# A nanobody against a Bacillota GTP pyrophosphokinase

## The starting interface

The starting design is a nanobody (VHH) that lies across a stretch of helices and loops in a GTP pyrophosphokinase from Bacillota, possibly one domain of the full protein. All structures and binding effects here are computed, and none has been measured.

Target: MSKMETEIEKIVAILHDVVEDTDTTFEDLKNMGFSMEVLSTLECLTRGEEEDYFHYIGRIKVNPLAIKVKLADLEHNMDFRRIKDITDEDIIKRTRKYKQAWDELKSSI

Starting nanobody: EVQLVESGGGLVQAGESLRLSCAASGSISSFDLLGWYRQPPGKQREGVAAIFIGDLISYAESVKGRFAISKANAKNTVYLQMNSLRPEDTAVYYCKVARGKRSYWGQGTQVTVSS

Co-folded model of the target and the binder:
């Protein structure tokens, strides 16, 4: 994450990836000694099970640290040079969604 | 598939130390989370200590400064050093390894701390 500027941003990015990529939940992490700033930011970045994607992006807009982390995440996800076996239709759908999310978050800063 | 076997539990007096070991049947050099959890009598399982990808380590507030998590990749083993034990540390302790959407748990080892 080349755009991360603080230790808190790095910690939140690691934990966000853990929650997204494993069966570890935000609730599992709440009592593991992380600061309130880390936990509140991670909560903003944690999408609800049935939450609309752009409602989720809207919640992120109120937390400047969450915005920074999510922008870095979106830039990573839009780097299709690292993605193997992606179809043209998949690229179009993901690029539209991620670009829209990126634009909404950028307008908040 | 990874199998995890915990050992090192037992009955000790308050103020004493124990070291738990979690032997994995496969490599632990690549992981998202290596952790210890505990289930006190009549309570839900709670996190105790974890090593996350990137070597980020965290502890539950109740054990910070007393417990230390570590690993030995060459031995495929995760450790929990538990110092200054208290009666409230009494629980079944479980080891967890997570890689992607697959999580593996041990069967647990009992730790009982008497006053």
């Amino acid at each position: 994450m080349s755009k991360m500027e603080t230790e808190i941003e790095k910690i939140v990015a690691i934990l966000h990836d853990v929650v997204e990529d494993t069966d570890t939940t935000f609730e599992d992490l709440k009592n593991m000694g992380f600061s309130m700033e880390v936990l509140s930011t991670l909560e903003c970045l944690t999408r609800g099970e049935e939450e609309d994607y752009f409602h989720y992006i809207g919640r992120i807009k109120v937390n400047p640290l969450a915005i920074k982390v999510k922008l870095a995440d979106l830039e990573h996800n839009m780097d299709f040079r690292r993605i193997k076996d992606i179809t043209d239709e998949d690229i179009i759908k993901r690029t539209r969604k991620y670009k829209q999310a990126w634009d909404e978050l950028k307008s908040s800063i | 598939e990874v199998q995890l076997v915990e050992s090192g539990g037992g009955l000790v007096q308050a103020g004493e130390s124990l070291r738990l070991s979690c032997a994995a049947s496969g490599s632990i050099s690549s992981f998202d989370l290596l952790g210890w959890y505990r289930q006190p009598p009549g309570k839900q399982r709670e996190g105790v200590a974890a090593i996350f990808i990137g070597d980020l380590i965290s502890y539950a507030e109740s054990v910070k400064g007393r417990f230390a998590i570590s690993k030995a990749n060459a031995k495929n083993t995760v450790y929990l050093q538990m110092n200054s034990l208290r009666p409230e540390d009494t629980a079944v302790y479980y080891c967890k390894v997570a890689r992607g959407k697959r999580s593996y748990w041990g069967q647990g080892t009992q730790v009982t701390v008497s006053s």

Numbering is sequential along each chain and follows no antibody scheme. The nanobody's CDR2 covers a hydrophobic patch: Phe52 rests on the target's Leu15, Val18, Leu29 and Phe34, Leu56 on its Ile11, Ile14 and Phe34, and Ser58 on its Met32 and Phe34. CDR3 meets a polar, acidic stretch from target Glu20 to Thr24, where the binder's Lys96 forms a salt bridge with Asp23 and a hydrogen bond with Thr24.

Each variant carries substitutions in the nanobody and is compared with the template, the best design so far.

## CDR3 and the neighbouring loops

Does Gly100→Thr strengthen the binder's hold on the target? No, predicted binding gets weaker. Gly100 in CDR3 only grazes the target's Asp21, Thr22 and Asp23, and with threonine the complex cannot be modelled reliably. A branched side chain restricts the backbone, which may matter in this template, but such light contacts offer no clear explanation. Glycine stays.

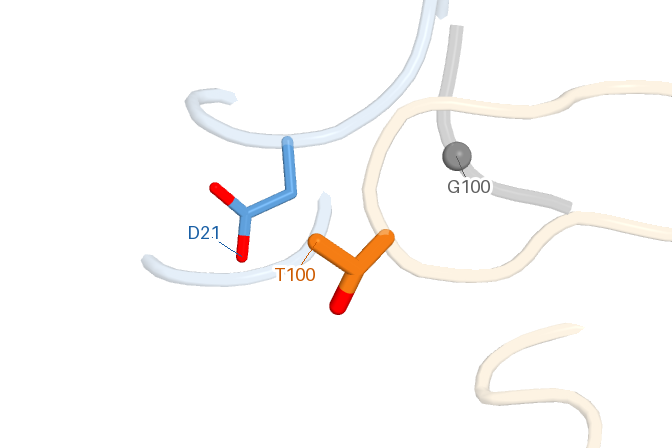
Gly100→Thr near target Asp21, with the old side chain gray, the new one orange and the target's residues blue, as in all the close-ups. The close-ups each come from a single predicted structure, whose polar contacts are dashed; the text goes by what most predictions agree on, which may be fewer bonds.

How does the variant with Leu33→Ser and Ser58→Val stack up against the template? It falls behind in predicted binding. Leu33 in CDR1 lightly brushes the target's Val18 and Thr24, while Ser58 lies against Met32 and Phe34 and hydrogen-bonds to the Met32 backbone. The variant has no dependable binding position. Valine cannot make that hydrogen bond, and serine at 33 removes hydrophobic bulk, so either could be responsible.

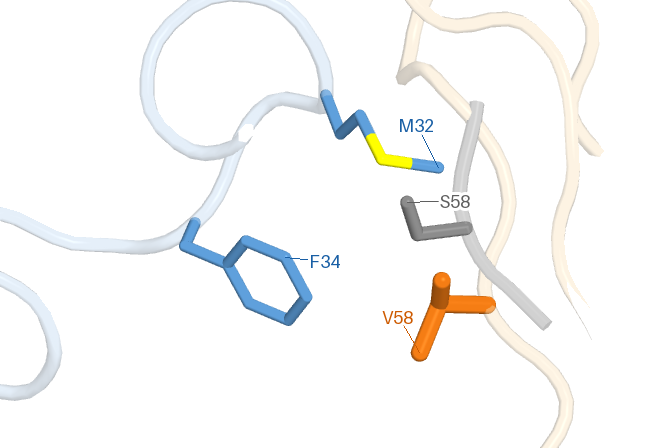
Ser58→Val beside the target's Met32 and Phe34.

Which way does Ser103→Asp shift affinity? Downward, by prediction. Ser103 in CDR3 hydrogen-bonds to the target's Asp23, and the variant cannot be placed with confidence. Aspartate probably replaces a hydrogen-bond donor with a negative charge that repels Asp23. The template keeps its serine.

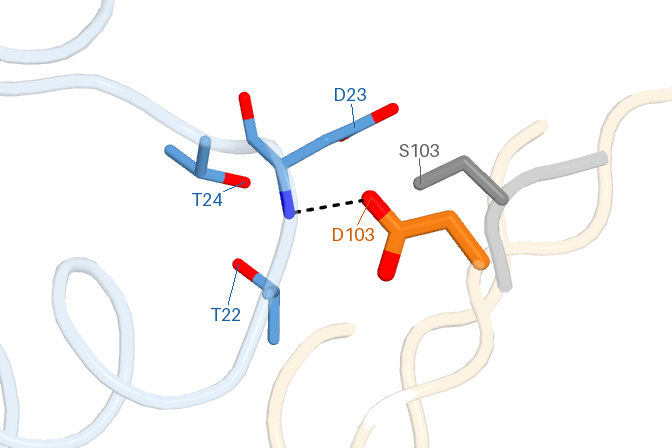
Ser103→Asp with the target's Thr22, Asp23 and Thr24.

## The hydrophobic patch and the polar loop

Does Ile53→Gly tighten binding? No, computed binding stays roughly where it was. Position 53 in CDR2 makes only glancing contact with the target's Ile14, with or without its side chain. The isoleucine therefore seems to contribute little, and the template is unchanged.

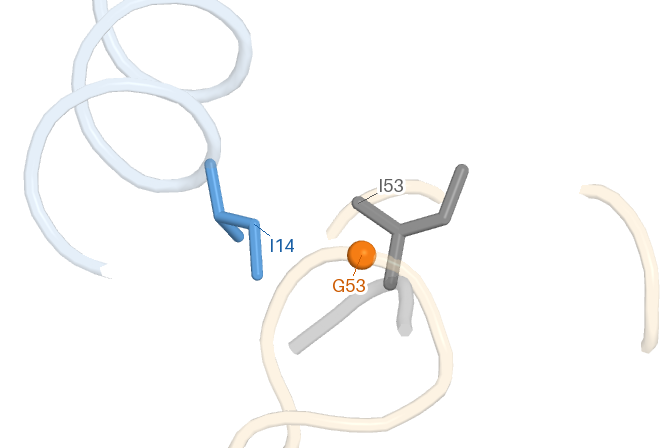
Ile53→Gly next to target Ile14.

How does Leu33→Gly with Ala98→Asp compare with the template? Its predicted binding is poorer. In the template, Leu33 skims the target's Val18 and Thr24, and Ala98 in CDR3 sits against Thr22. No trustworthy arrangement emerges for the variant. Aspartate brings negative charge to an already acidic loop, and glycine may loosen CDR1, but the two effects cannot be separated.

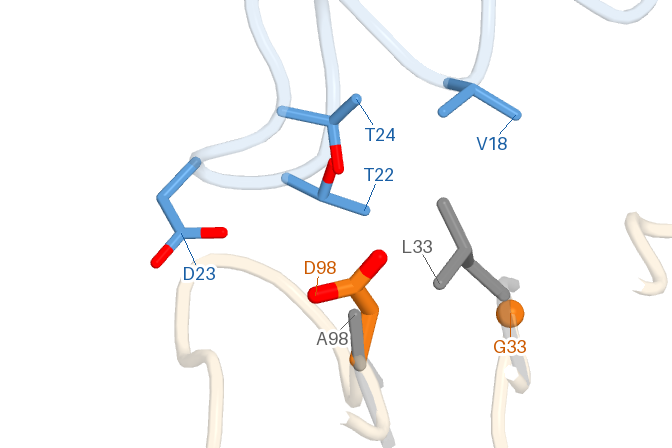
Leu33→Gly and Ala98→Asp, laid onto the earlier design's pose, with target Val18, Thr22, Asp23 and Thr24.

In which direction does Ser58→Lys move affinity? It likely drops. The small serine fits against the target's Met32 and Phe34 while bonding to the Met32 backbone, whereas the lysine variant finds no convincing fit. A long, charged side chain is probably ill suited to this close contact. Like valine, it also lacks serine's hydroxyl, and Ser58 stays.

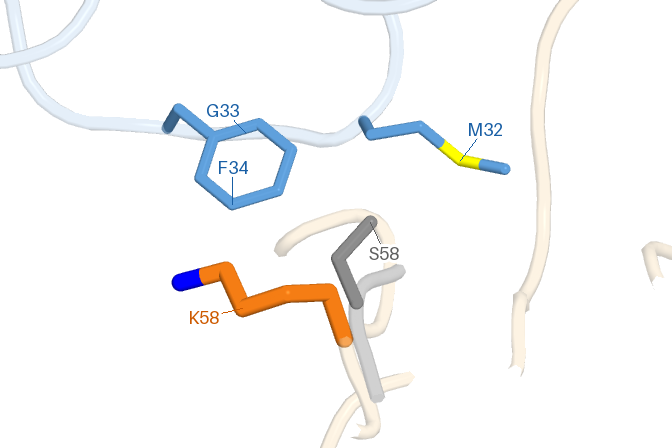
Ser58→Lys beside the target's Met32, Gly33 and Phe34.

Do Leu56→Ser and Lys101→Ser together strengthen the hold? No, binding is expected to weaken. Leu56 covers the target's Ile11, Ile14 and Phe34. Lys101 in CDR3 lies along Asp21 and Thr22 and hydrogen-bonds to the backbone of Glu20 and Asp21. The variant's placement is uncertain. Shortening both side chains plausibly gives up contact on both halves of the site, though neither substitution can be singled out.

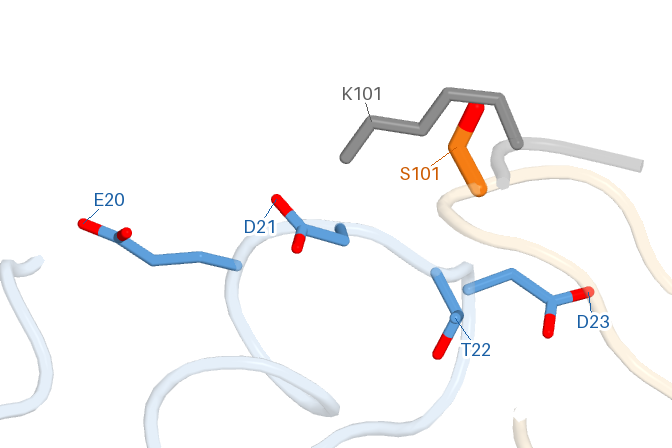
Lys101→Ser, laid onto the earlier design's pose, with the target's Glu20, Asp21, Thr22 and Asp23.

## Around the target's Asp21 and Ile14

How does the Asp32→His variant stack up against the template? It comes out ahead in predicted binding. Asp32 in CDR1 rests on the target's Thr22, and histidine keeps that contact while also reaching Asp21. The likely benefit is that a negative charge leaves an acidic neighbourhood and a ring supplies a broader packing surface. This variant becomes the template.

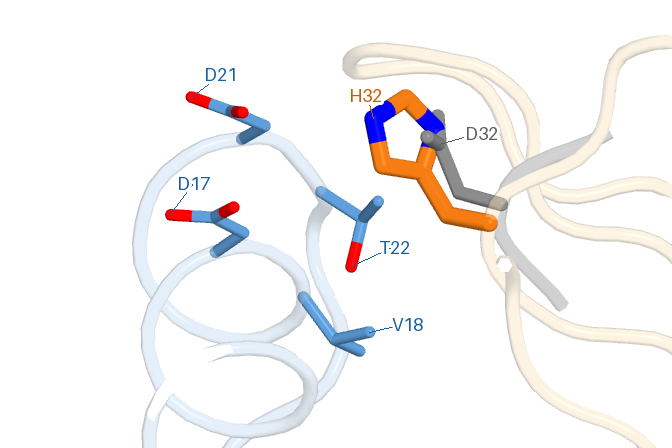
Asp32→His with the target's Asp17, Val18, Asp21 and Thr22.

Which way does Ile53→Leu shift affinity? Downward, according to the computation. Both side chains only brush the target's Ile14, so the contacts do not explain the loss, especially as glycine was tolerated here. Ile53 remains in the template.

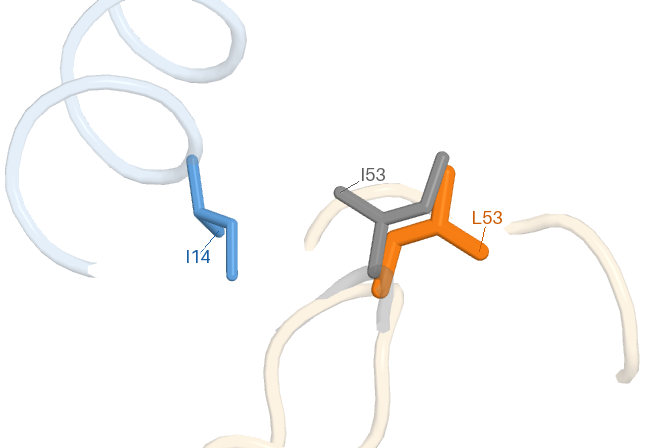
Ile53→Leu next to target Ile14.

Does Gly100→Thr strengthen binding when the template carries His32? Yes, predicted binding improves. Glycine grazes the target's Asp21, Thr22 and Asp23, and threonine grazes only Asp21, so the larger changes lie elsewhere. The binder's His32 gains contact with target Val18, and Lys96 recovers a hydrogen bond to Thr24. Meanwhile the binder's Lys101 loses its bond to the Glu20 backbone and its packing against Asp21 and Thr22.

Threonine may help by resettling the loops. The same substitution was unfavorable alongside Asp32, so its predicted effect depends on the rest of the binder. Thr100 joins the template.

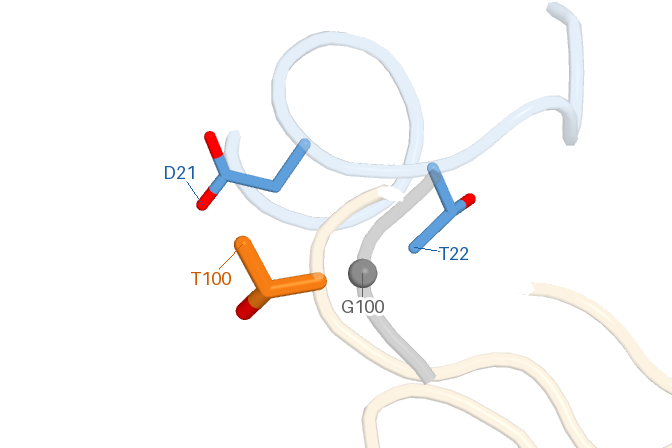
Gly100→Thr near the target's Asp21 and Thr22.

## The CDR2 face

How does the Leu56→Lys variant compare with the template? It falls far behind in predicted binding. Leucine nestles against the target's Ile11, Ile14 and Phe34, and with lysine no reliable complex is obtained. Burying a charge among these nonpolar side chains is probably costly. Together with the earlier serine-containing variant, this suggests that position 56 needs to be hydrophobic, and leucine is kept.

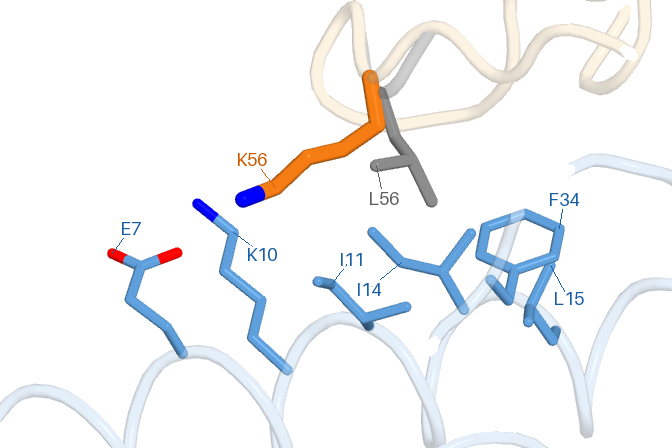
Leu56→Lys, laid onto the earlier design's pose, with target Glu7, Lys10, Ile11, Ile14, Leu15 and Phe34.

In which direction does Ala50→Ser move affinity? It likely drops. Either residue at this CDR2 position makes only faint contact with the target's Met32, and the variant even restores the bond from the binder's Lys101 to the target's Glu20 backbone. The contacts do not account for the decline, although a hydroxyl may sit poorly beside a nonpolar methionine. Alanine stays.

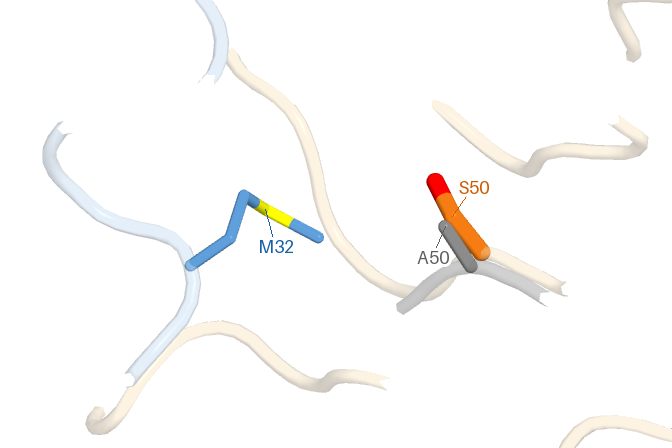
Ala50→Ser beside target Met32.

Does Tyr59→Leu strengthen the hold on the target? No, modelled binding is about the same. Both side chains at this CDR2 position lie at the fringe of the target's Met32 and Gly33. The binder's Leu56 loses contact with target Phe34, without an evident cost. The aromatic ring at 59 appears dispensable, but leucine offers no gain and is not adopted.

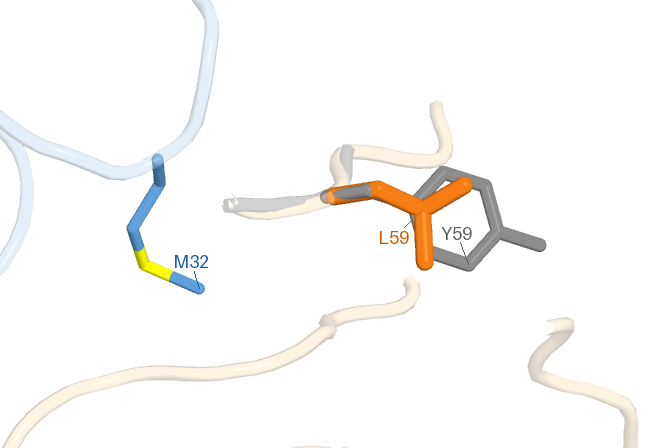
Tyr59→Leu near target Met32.

## Across the two halves of the site

How does the variant with Leu33→Arg and Ser103→Arg stack up against the template? It is predicted to be far behind. Leu33 lightly touches the target's Val18 and Thr24, and Ser103 hydrogen-bonds to Asp23. With both arginines, the binder cannot be positioned reliably. Positive charge might seem suited to an acidic surface, but these long side chains may crowd the interface. The blame cannot be assigned to either alone.

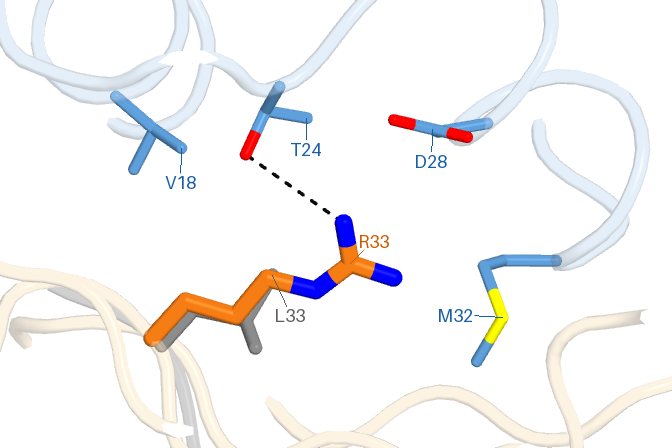
Leu33→Arg with the target's Val18, Thr24, Asp28 and Met32.

Which way do Phe52→Tyr and Ile53→Arg together shift affinity? Upward, by prediction. Tyrosine keeps phenylalanine's contacts with the target's Leu15, Leu29 and Phe34 but loses Val18, while arginine, like isoleucine, only skims Ile14. Elsewhere, the binder's Ser58 regains its hydrogen bond to the target's Met32 backbone, and His32 leaves Val18.

The aromatic cover over the patch is largely preserved, and a small shift in seating may favor the Ser58 bond. Neither substitution is tested alone, so the credit belongs to the pair, and both enter the template.

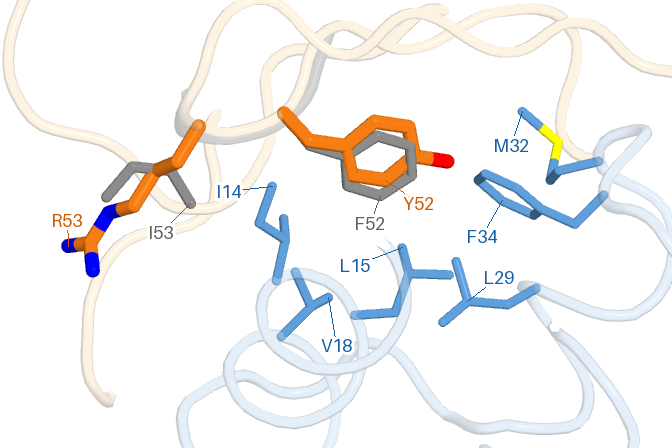
Phe52→Tyr and Ile53→Arg with the target's Ile14, Leu15, Val18, Leu29, Met32 and Phe34.

Does Ser103→Lys strengthen binding? No, predicted binding gets weaker. Lysine trades serine's hydrogen bond to the target's Asp23 for packing and a salt bridge with the same residue. However, the binder's Lys96 loses its hydrogen bond to target Thr24, and His32 loses a contact with Asp17. The longer side chain seems to disturb its surroundings by more than the new charge pair repays, so Ser103 stays.

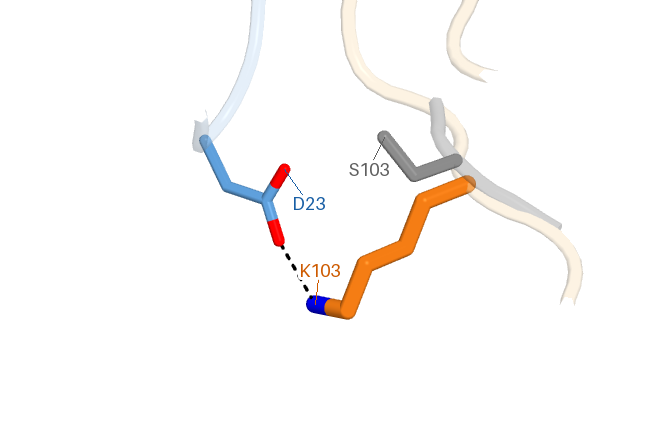
Ser103→Lys beside target Asp23.

## The resulting complex

The best design overall carries Asp32→His, Phe52→Tyr, Ile53→Arg and Gly100→Thr. Its predicted binding is far better than that of the starting nanobody, and its interface is modelled with moderate confidence.

Final nanobody: EVQLVESGGGLVQAGESLRLSCAASGSISSFHLLGWYRQPPGKQREGVAAIYRGDLISYAESVKGRFAISKANAKNTVYLQMNSLRPEDTAVYYCKVARTKRSYWGQGTQVTVSS

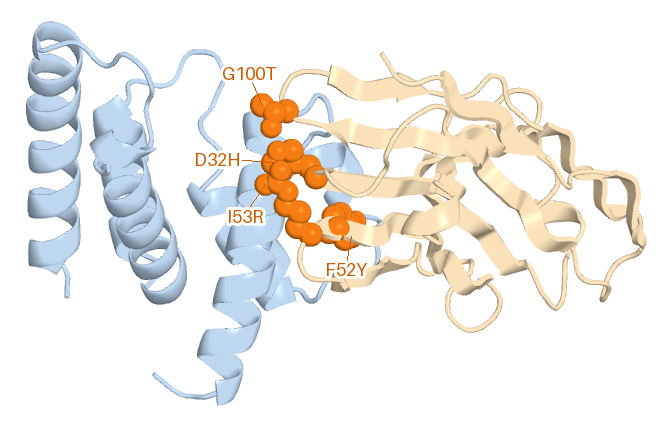
The whole final complex, with the target pale blue, the binder pale orange and the side chains that differ from the start shown as orange spheres.

## What this target wants from a binder

On the hydrophobic patch, the predictions favor an aromatic residue at binder position 52 against the target's Leu15, Leu29 and Phe34, and leucine at 56 against Ile11, Ile14 and Phe34. A small serine at 58 suits the Met32 backbone. At the patch's edge, the binder's Tyr59 backbone and framework Lys64 hydrogen-bond to the backbone of target Gly33.

On the acidic side, they favor histidine at binder position 32 against the target's Asp17, Asp21 and Thr22, with threonine at 100 once that histidine is present. The binder's Lys96 pairs with Asp23 and bonds to Thr24, Ala98 rests on Thr22, and the Lys101 backbone bonds to that of Asp21. Serine is preferred at 103, where a short, neutral donor reaches Asp23.

The predictions disfavor lysine at binder positions 56 and 58, aspartate at 32, and either charge at 103, even when it makes a salt bridge. Light contact is no guarantee that a position is free to change: serine at 50 and leucine at 53 both lower predicted binding. Every variant that replaces Leu33 also does worse, though always with a second substitution, so keeping it is the cautious choice.